The target is a cupin type-2 domain-containing protein from Acetobacteraceae.

Target sequence: MSASRTLPPSARPFTRSAEAETTVITAVEGRPLPGPVRLRTLAVTPSMVFVETTFAPGVGSPPHSHADHDSIVYVVRGRMRVTIGGETWEAGPGDAFQHLPGVVHHMEALEETVTVEVKSPPVRTW

Starting antibody Fv, numbered sequentially along each chain: VH: EVQLQQSGAELVRPGASVKLSCTASGFTITNYNMHWVKQRPEQGLEWIGRIYPRSGRTRYAPKFQDKATITADTSSNTAYLQLSSLTSEDTAVYYCTRPSENPPTAMGYWGQGTTLTVSS VL: DIQMTQTTSSLSASLGDRVTISCRASQDIYDVLNWYQQKPDGTVKLLIYYADELESGVPSRFSGSGSGTDYSLTISNLEQEDIATYFCQQTYAEPWTFGGGTKVEIK

None of these antibodies has been made or assayed, so all structures and binding effects are computed predictions.

Round 1 makes light-chain Y30M in CDR-L1, which is predicted to be advantageous. The starting design has no reliable placement on the target, so there are no tyrosine contacts to compare. With methionine, the Fv settles and M30 lies against target P63 and H106. A flexible, nonpolar side chain probably fits these rings better than the bulkier tyrosine does. This design becomes the incumbent.

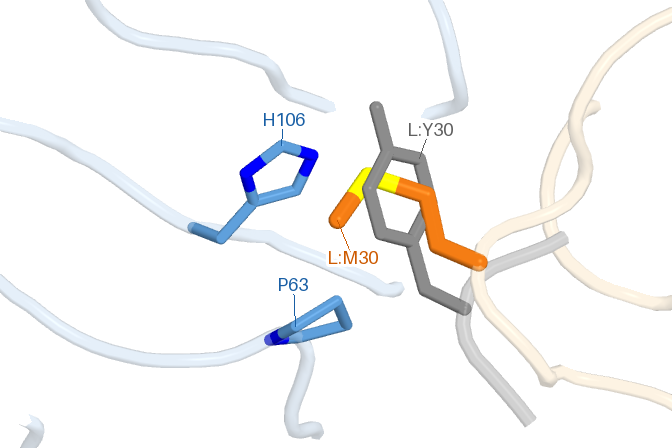
Light-chain Y30M with target P63 and H106, showing the old side chain in gray, the new one in orange and target residues in blue. Each close-up shows one of several predicted models, with close polar atoms joined by dashes; only those that persist from model to model count as bonds in the text.

Heavy-chain N33L, in round 2, is predicted to be strongly damaging. In the incumbent, this CDR-H1 asparagine hydrogen-bonds to the backbone of target P101. Leucine is similar in size but its side chain cannot form that bond, and the complex is no longer modelled with confidence. The bond may matter in these surroundings, and N33 stays.

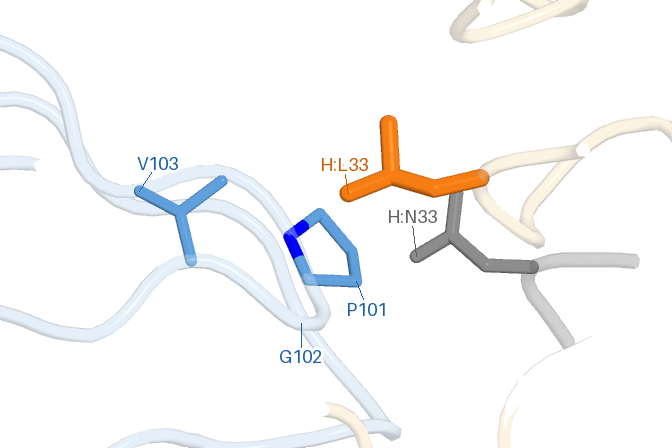
Heavy-chain N33L with target P101, G102 and V103.

Round 3 tries light-chain Y92D in CDR-L3, and it is predicted to be severely damaging. The tyrosine rests against target G86 and H106 and also hydrogen-bonds to H106. With aspartate, no dependable binding mode is found. A short, charged side chain probably cannot cover the surface that the ring covers, and it is costly to shield from water.

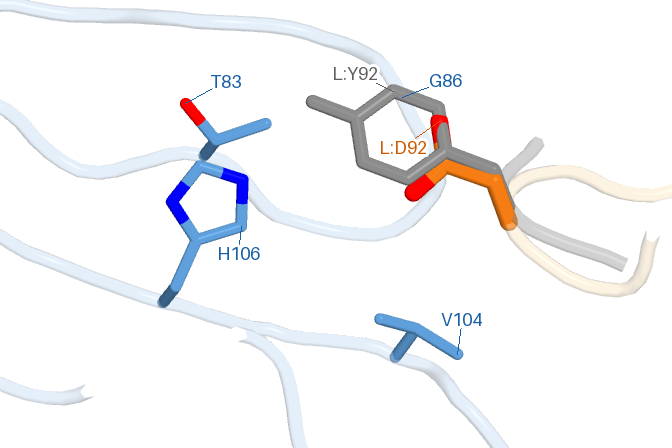
Light-chain Y92D with target T83, G86, V104 and H106.

In round 4, light-chain Y50G + Y92K is predicted to be highly damaging. Glycine removes the CDR-L2 ring that leans on target R31, while lysine replaces the ring at target G86 and H106 with a flexible, positive side chain. The position of the Fv becomes uncertain. Both substitutions give up aromatic contacts, and their effects cannot be separated.

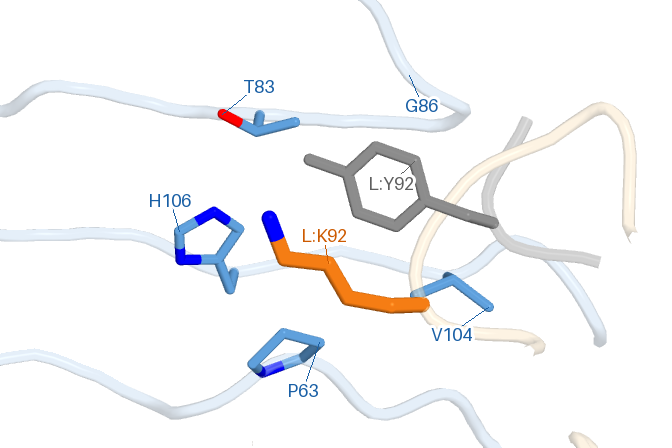
Light-chain Y92K with target P63, T83, G86, V104 and H106.

Round 5 combines light-chain Y50G + Y92F, a pair predicted to be strongly damaging. Phenylalanine keeps a ring for target G86 and H106 but lacks the hydroxyl for hydrogen bonding, and glycine again leaves target R31 without its tyrosine partner. No reliable complex emerges. Because Y50G comes along, this does not show that the hydroxyl at light-chain 92 is essential.

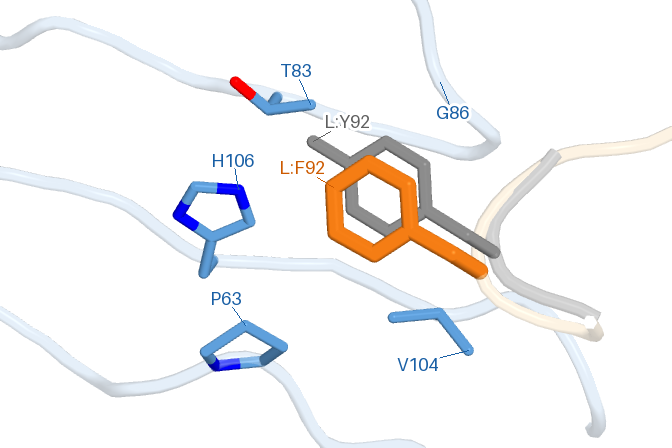
Light-chain Y92F with target P63, T83, G86, V104 and H106.

Light-chain Y92S, alone in round 6, is predicted to be severely damaging. Serine offers a hydroxyl, but close to the backbone and without a ring, and the Fv again fails to settle. Together with Y92D, this suggests that polarity is not enough and that the contact with target G86 and H106 depends on tyrosine's size and reach. The incumbent still carries only light-chain Y30M.

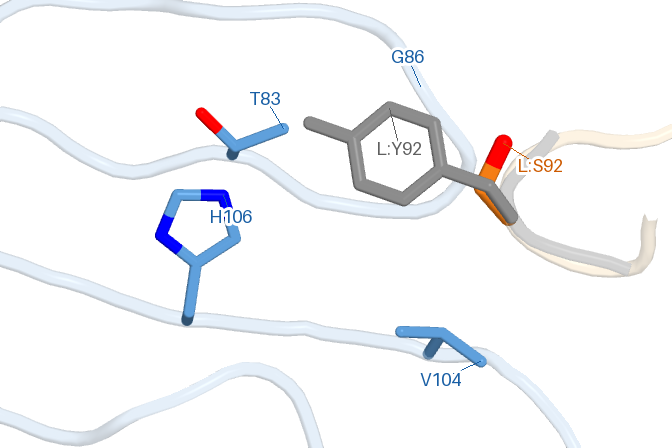
Light-chain Y92S with target T83, G86, V104 and H106.

Round 7 brings heavy-chain N33L + Y52E, which is predicted to be advantageous. L33 trades the hydrogen bond to target P101 for nonpolar contact with that proline. In CDR-H2, E52 touches P101 as the tyrosine did, although it puts a negative charge near target D70. Elsewhere, heavy-chain R50 picks up a hydrogen bond to the P101 backbone and light-chain Y92 reaches target V104, while heavy-chain P104 loses contact with target S65, A67 and G102.

The leucine that is damaging alone in round 2 therefore depends on its neighbour. Removing the large ring may give it room, with R50 supplying the lost bond. Y52E is not tested alone, so the gain belongs to the pair, and both enter the incumbent.

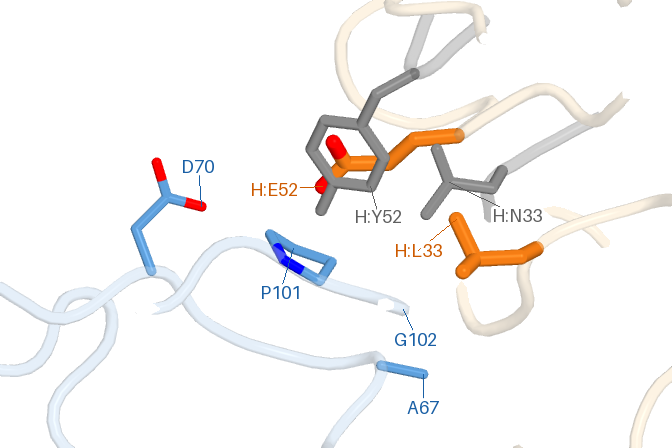
Heavy-chain N33L + Y52E with target A67, D70, P101 and G102.

For round 8, light-chain P95N in CDR-L3 is predicted to be advantageous. Neither residue holds a lasting contact with the target, so the effect is presumably indirect, perhaps through freeing the loop backbone from proline's constraint. In CDR-H3, heavy-chain N102 gains a hydrogen bond to the backbone of target E29, P104 returns to target S65, and T105 meets target V104. The two contacts gained in round 7 by heavy-chain R50 and light-chain Y92 disappear, so the R50 bond is evidently dispensable. N95 is carried forward.

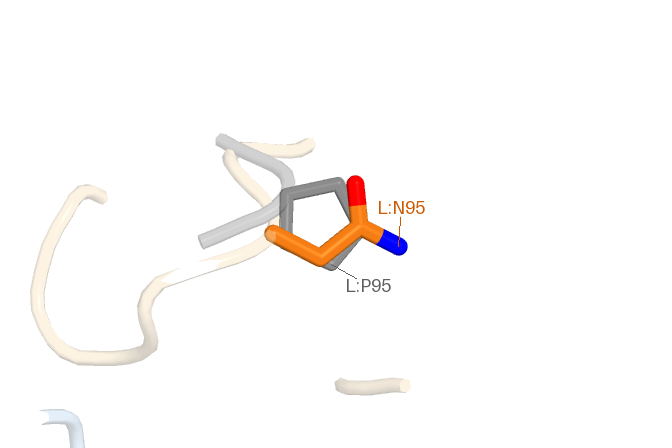
Light-chain P95N, with no target residue close enough to be drawn.

Round 9 reverses a charge with heavy-chain E52K, and the substitution is predicted to be damaging. Lysine keeps the contact with target P101 and removes the like-charge pairing with target D70, yet forms no salt bridge to it. The contacts do not explain the loss. One possibility is that glutamate better suits a loop already rich in arginine, including heavy-chain R50 and R57. E52 remains.

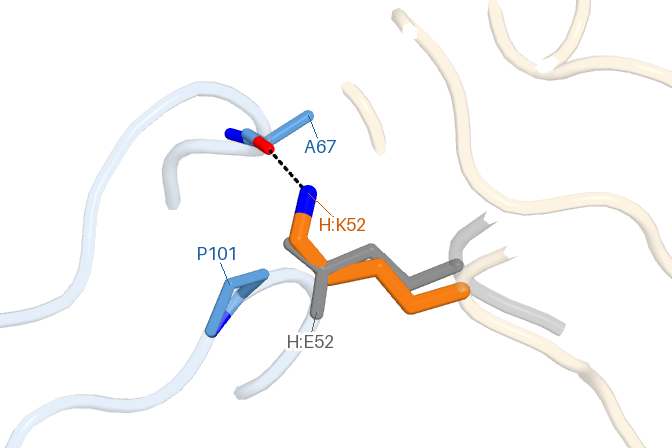
Heavy-chain E52K with target A67 and P101.

Light-chain Y50N, in round 10, is predicted to be tolerated. The tyrosine lies against target R31, whereas the shorter asparagine only grazes it. Full ring contact thus seems unnecessary in this incumbent, though that does not establish that glycine would be harmless. With nothing gained, Y50 stays.

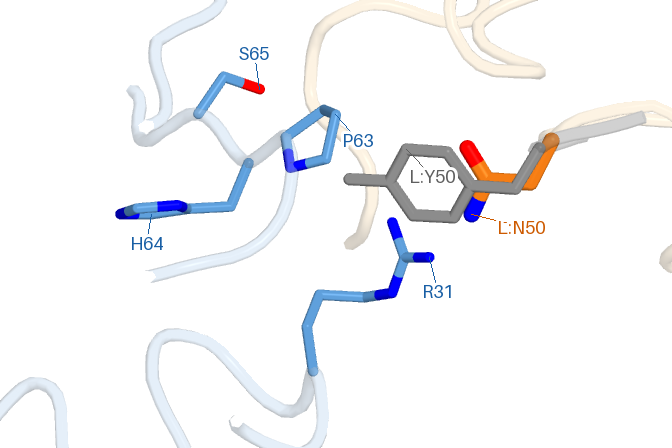
Light-chain Y50N with target R31, P63, H64 and S65.

In round 11, heavy-chain N31D in CDR-H1 is predicted to be tolerated. Asparagine just brushes target S2, and aspartate has no persistent partner. This position appears too peripheral for the added charge to matter, and the incumbent is unchanged.

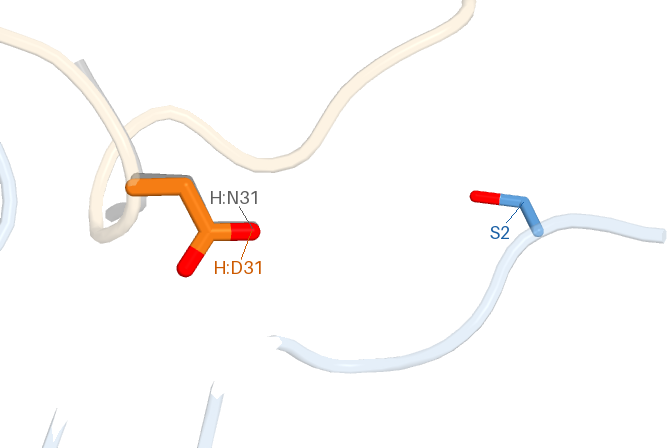
Heavy-chain N31D with target S2.

Round 12 tests heavy-chain E101L in CDR-H3, which is predicted to be tolerated. Glutamate has only a glancing contact with target S2, while leucine sits against target M1. That nonpolar pairing brings no clear benefit, perhaps because the end of a chain is often too mobile to offer a firm surface. It is not kept.

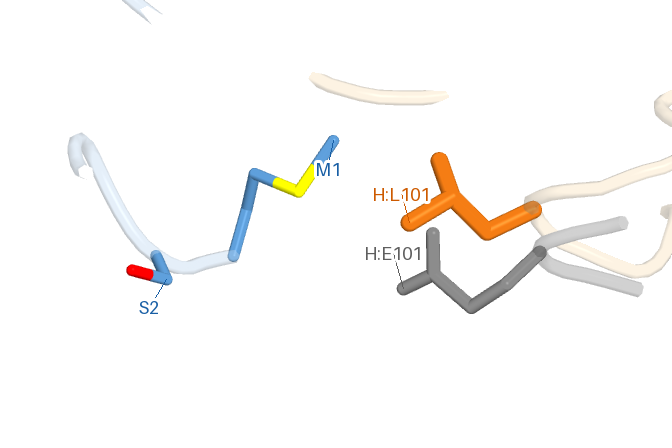
Heavy-chain E101L with target M1 and S2.

Light-chain A93V, the CDR-L3 substitution of round 13, is predicted to be tolerated. Alanine skims target G85 and G86, and the larger valine makes fuller contact with G85. Heavy-chain R50 regains its bond to target P101, and light-chain Y92 its contact with target V104. In exchange, heavy-chain N102 loses its bond to target E29, and heavy-chain P104 leaves target S65 and H66. The gains and losses seem to cancel, and A93 stays.

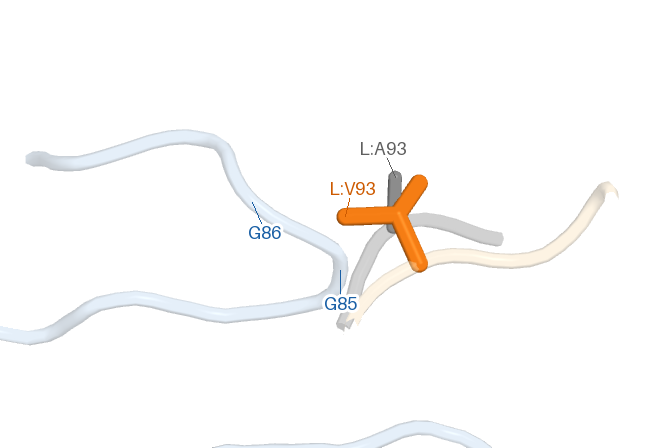
Light-chain A93V with target G85 and G86.

In round 14, heavy-chain P104F in CDR-H3 is predicted to be damaging. Proline nestles against target S65, H66 and A67. Phenylalanine keeps H66 and A67 but loses S65, and the bond from heavy-chain N102 to target E29 also goes. Both contacts are lost without harm in round 13, so the likelier cause is excess bulk or the loss of proline's hold on the loop shape. The incumbent retains P104.

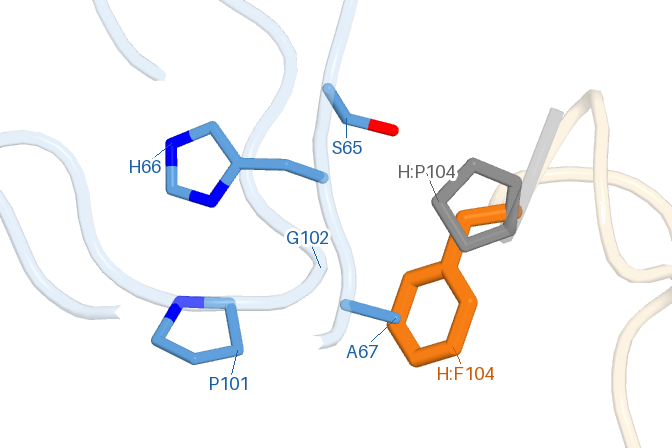
Heavy-chain P104F with target S65, H66, A67, P101 and G102.

Round 15 changes the adjacent proline with heavy-chain P103D, which is predicted to be advantageous. Proline has no lasting target contact here, and aspartate only lightly touches target R31 and S65. The larger changes are in CDR-L2, where light-chain Y50 gains a hydrogen bond to the backbone of target P63 and light-chain E53 forms a salt bridge with target R31. The heavy-chain contacts gained in round 8 by N102, P104 and T105 are lost. Extra negative charge near R31, or a more pliable CDR-H3, may favor this arrangement. D103 joins the incumbent.

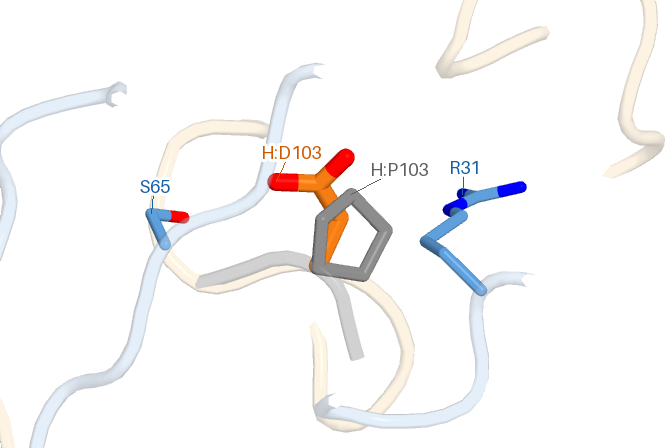
Heavy-chain P103D with target R31 and S65.

This incumbent is the best design overall, carrying heavy-chain N33L + Y52E + P103D and light-chain Y30M + P95N. It is predicted to bind far better than the start, with a confidently modelled interface.

Final sequence: VH: EVQLQQSGAELVRPGASVKLSCTASGFTITNYLMHWVKQRPEQGLEWIGRIEPRSGRTRYAPKFQDKATITADTSSNTAYLQLSSLTSEDTAVYYCTRPSENDPTAMGYWGQGTTLTVSS VL: DIQMTQTTSSLSASLGDRVTISCRASQDIMDVLNWYQQKPDGTVKLLIYYADELESGVPSRFSGSGSGTDYSLTISNLEQEDIATYFCQQTYAENWTFGGGTKVEIK

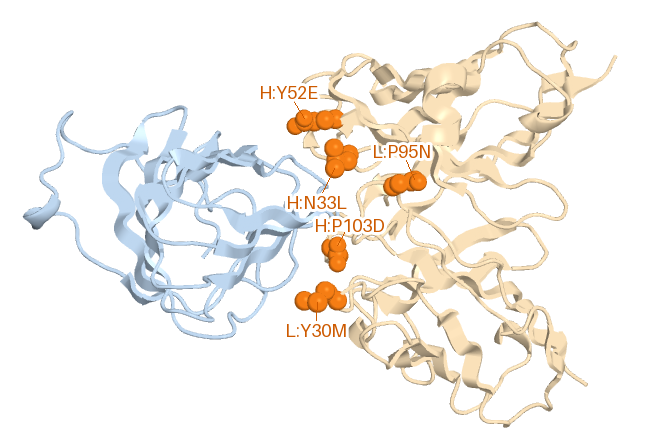
The final complex, with the target in pale blue, the antibody in pale orange and side chains that differ from the start as orange spheres.

Against this mostly loop-built site, the predictions favor tyrosine at light-chain 92, covering target G86 and H106 and hydrogen-bonding to H106. Backbone-to-backbone bonds from light-chain Y92 to target G86 and from light-chain E94 to target G85 secure the same loop, and E94 also touches target V103. Target P63 suits nonpolar side chains, supplied by light-chain M30 and V32, with V32 also reaching target V104. On the heavy chain, the predictions favor L33 against target P101 when paired with E52, and a compact proline at 104 against target H66.

The charged target residues have opposite-charge partners in the final model: R31 pairs with light-chain E53, with heavy-chain D103 and light-chain Y50 nearby, and D70 pairs with heavy-chain R57. Neither salt bridge is tested directly by substitution. Replacing the prolines at light-chain 95 and heavy-chain 103, which make no lasting contact, with asparagine and aspartate respectively is also favored.

The predictions argue against small polar or charged residues at light-chain 92, heavy-chain L33 while Y52 remains, a large aromatic at heavy-chain 104, and lysine at heavy-chain 52 despite the nearby target D70. Adjusting contacts with the target's N-terminus offers no predicted gain.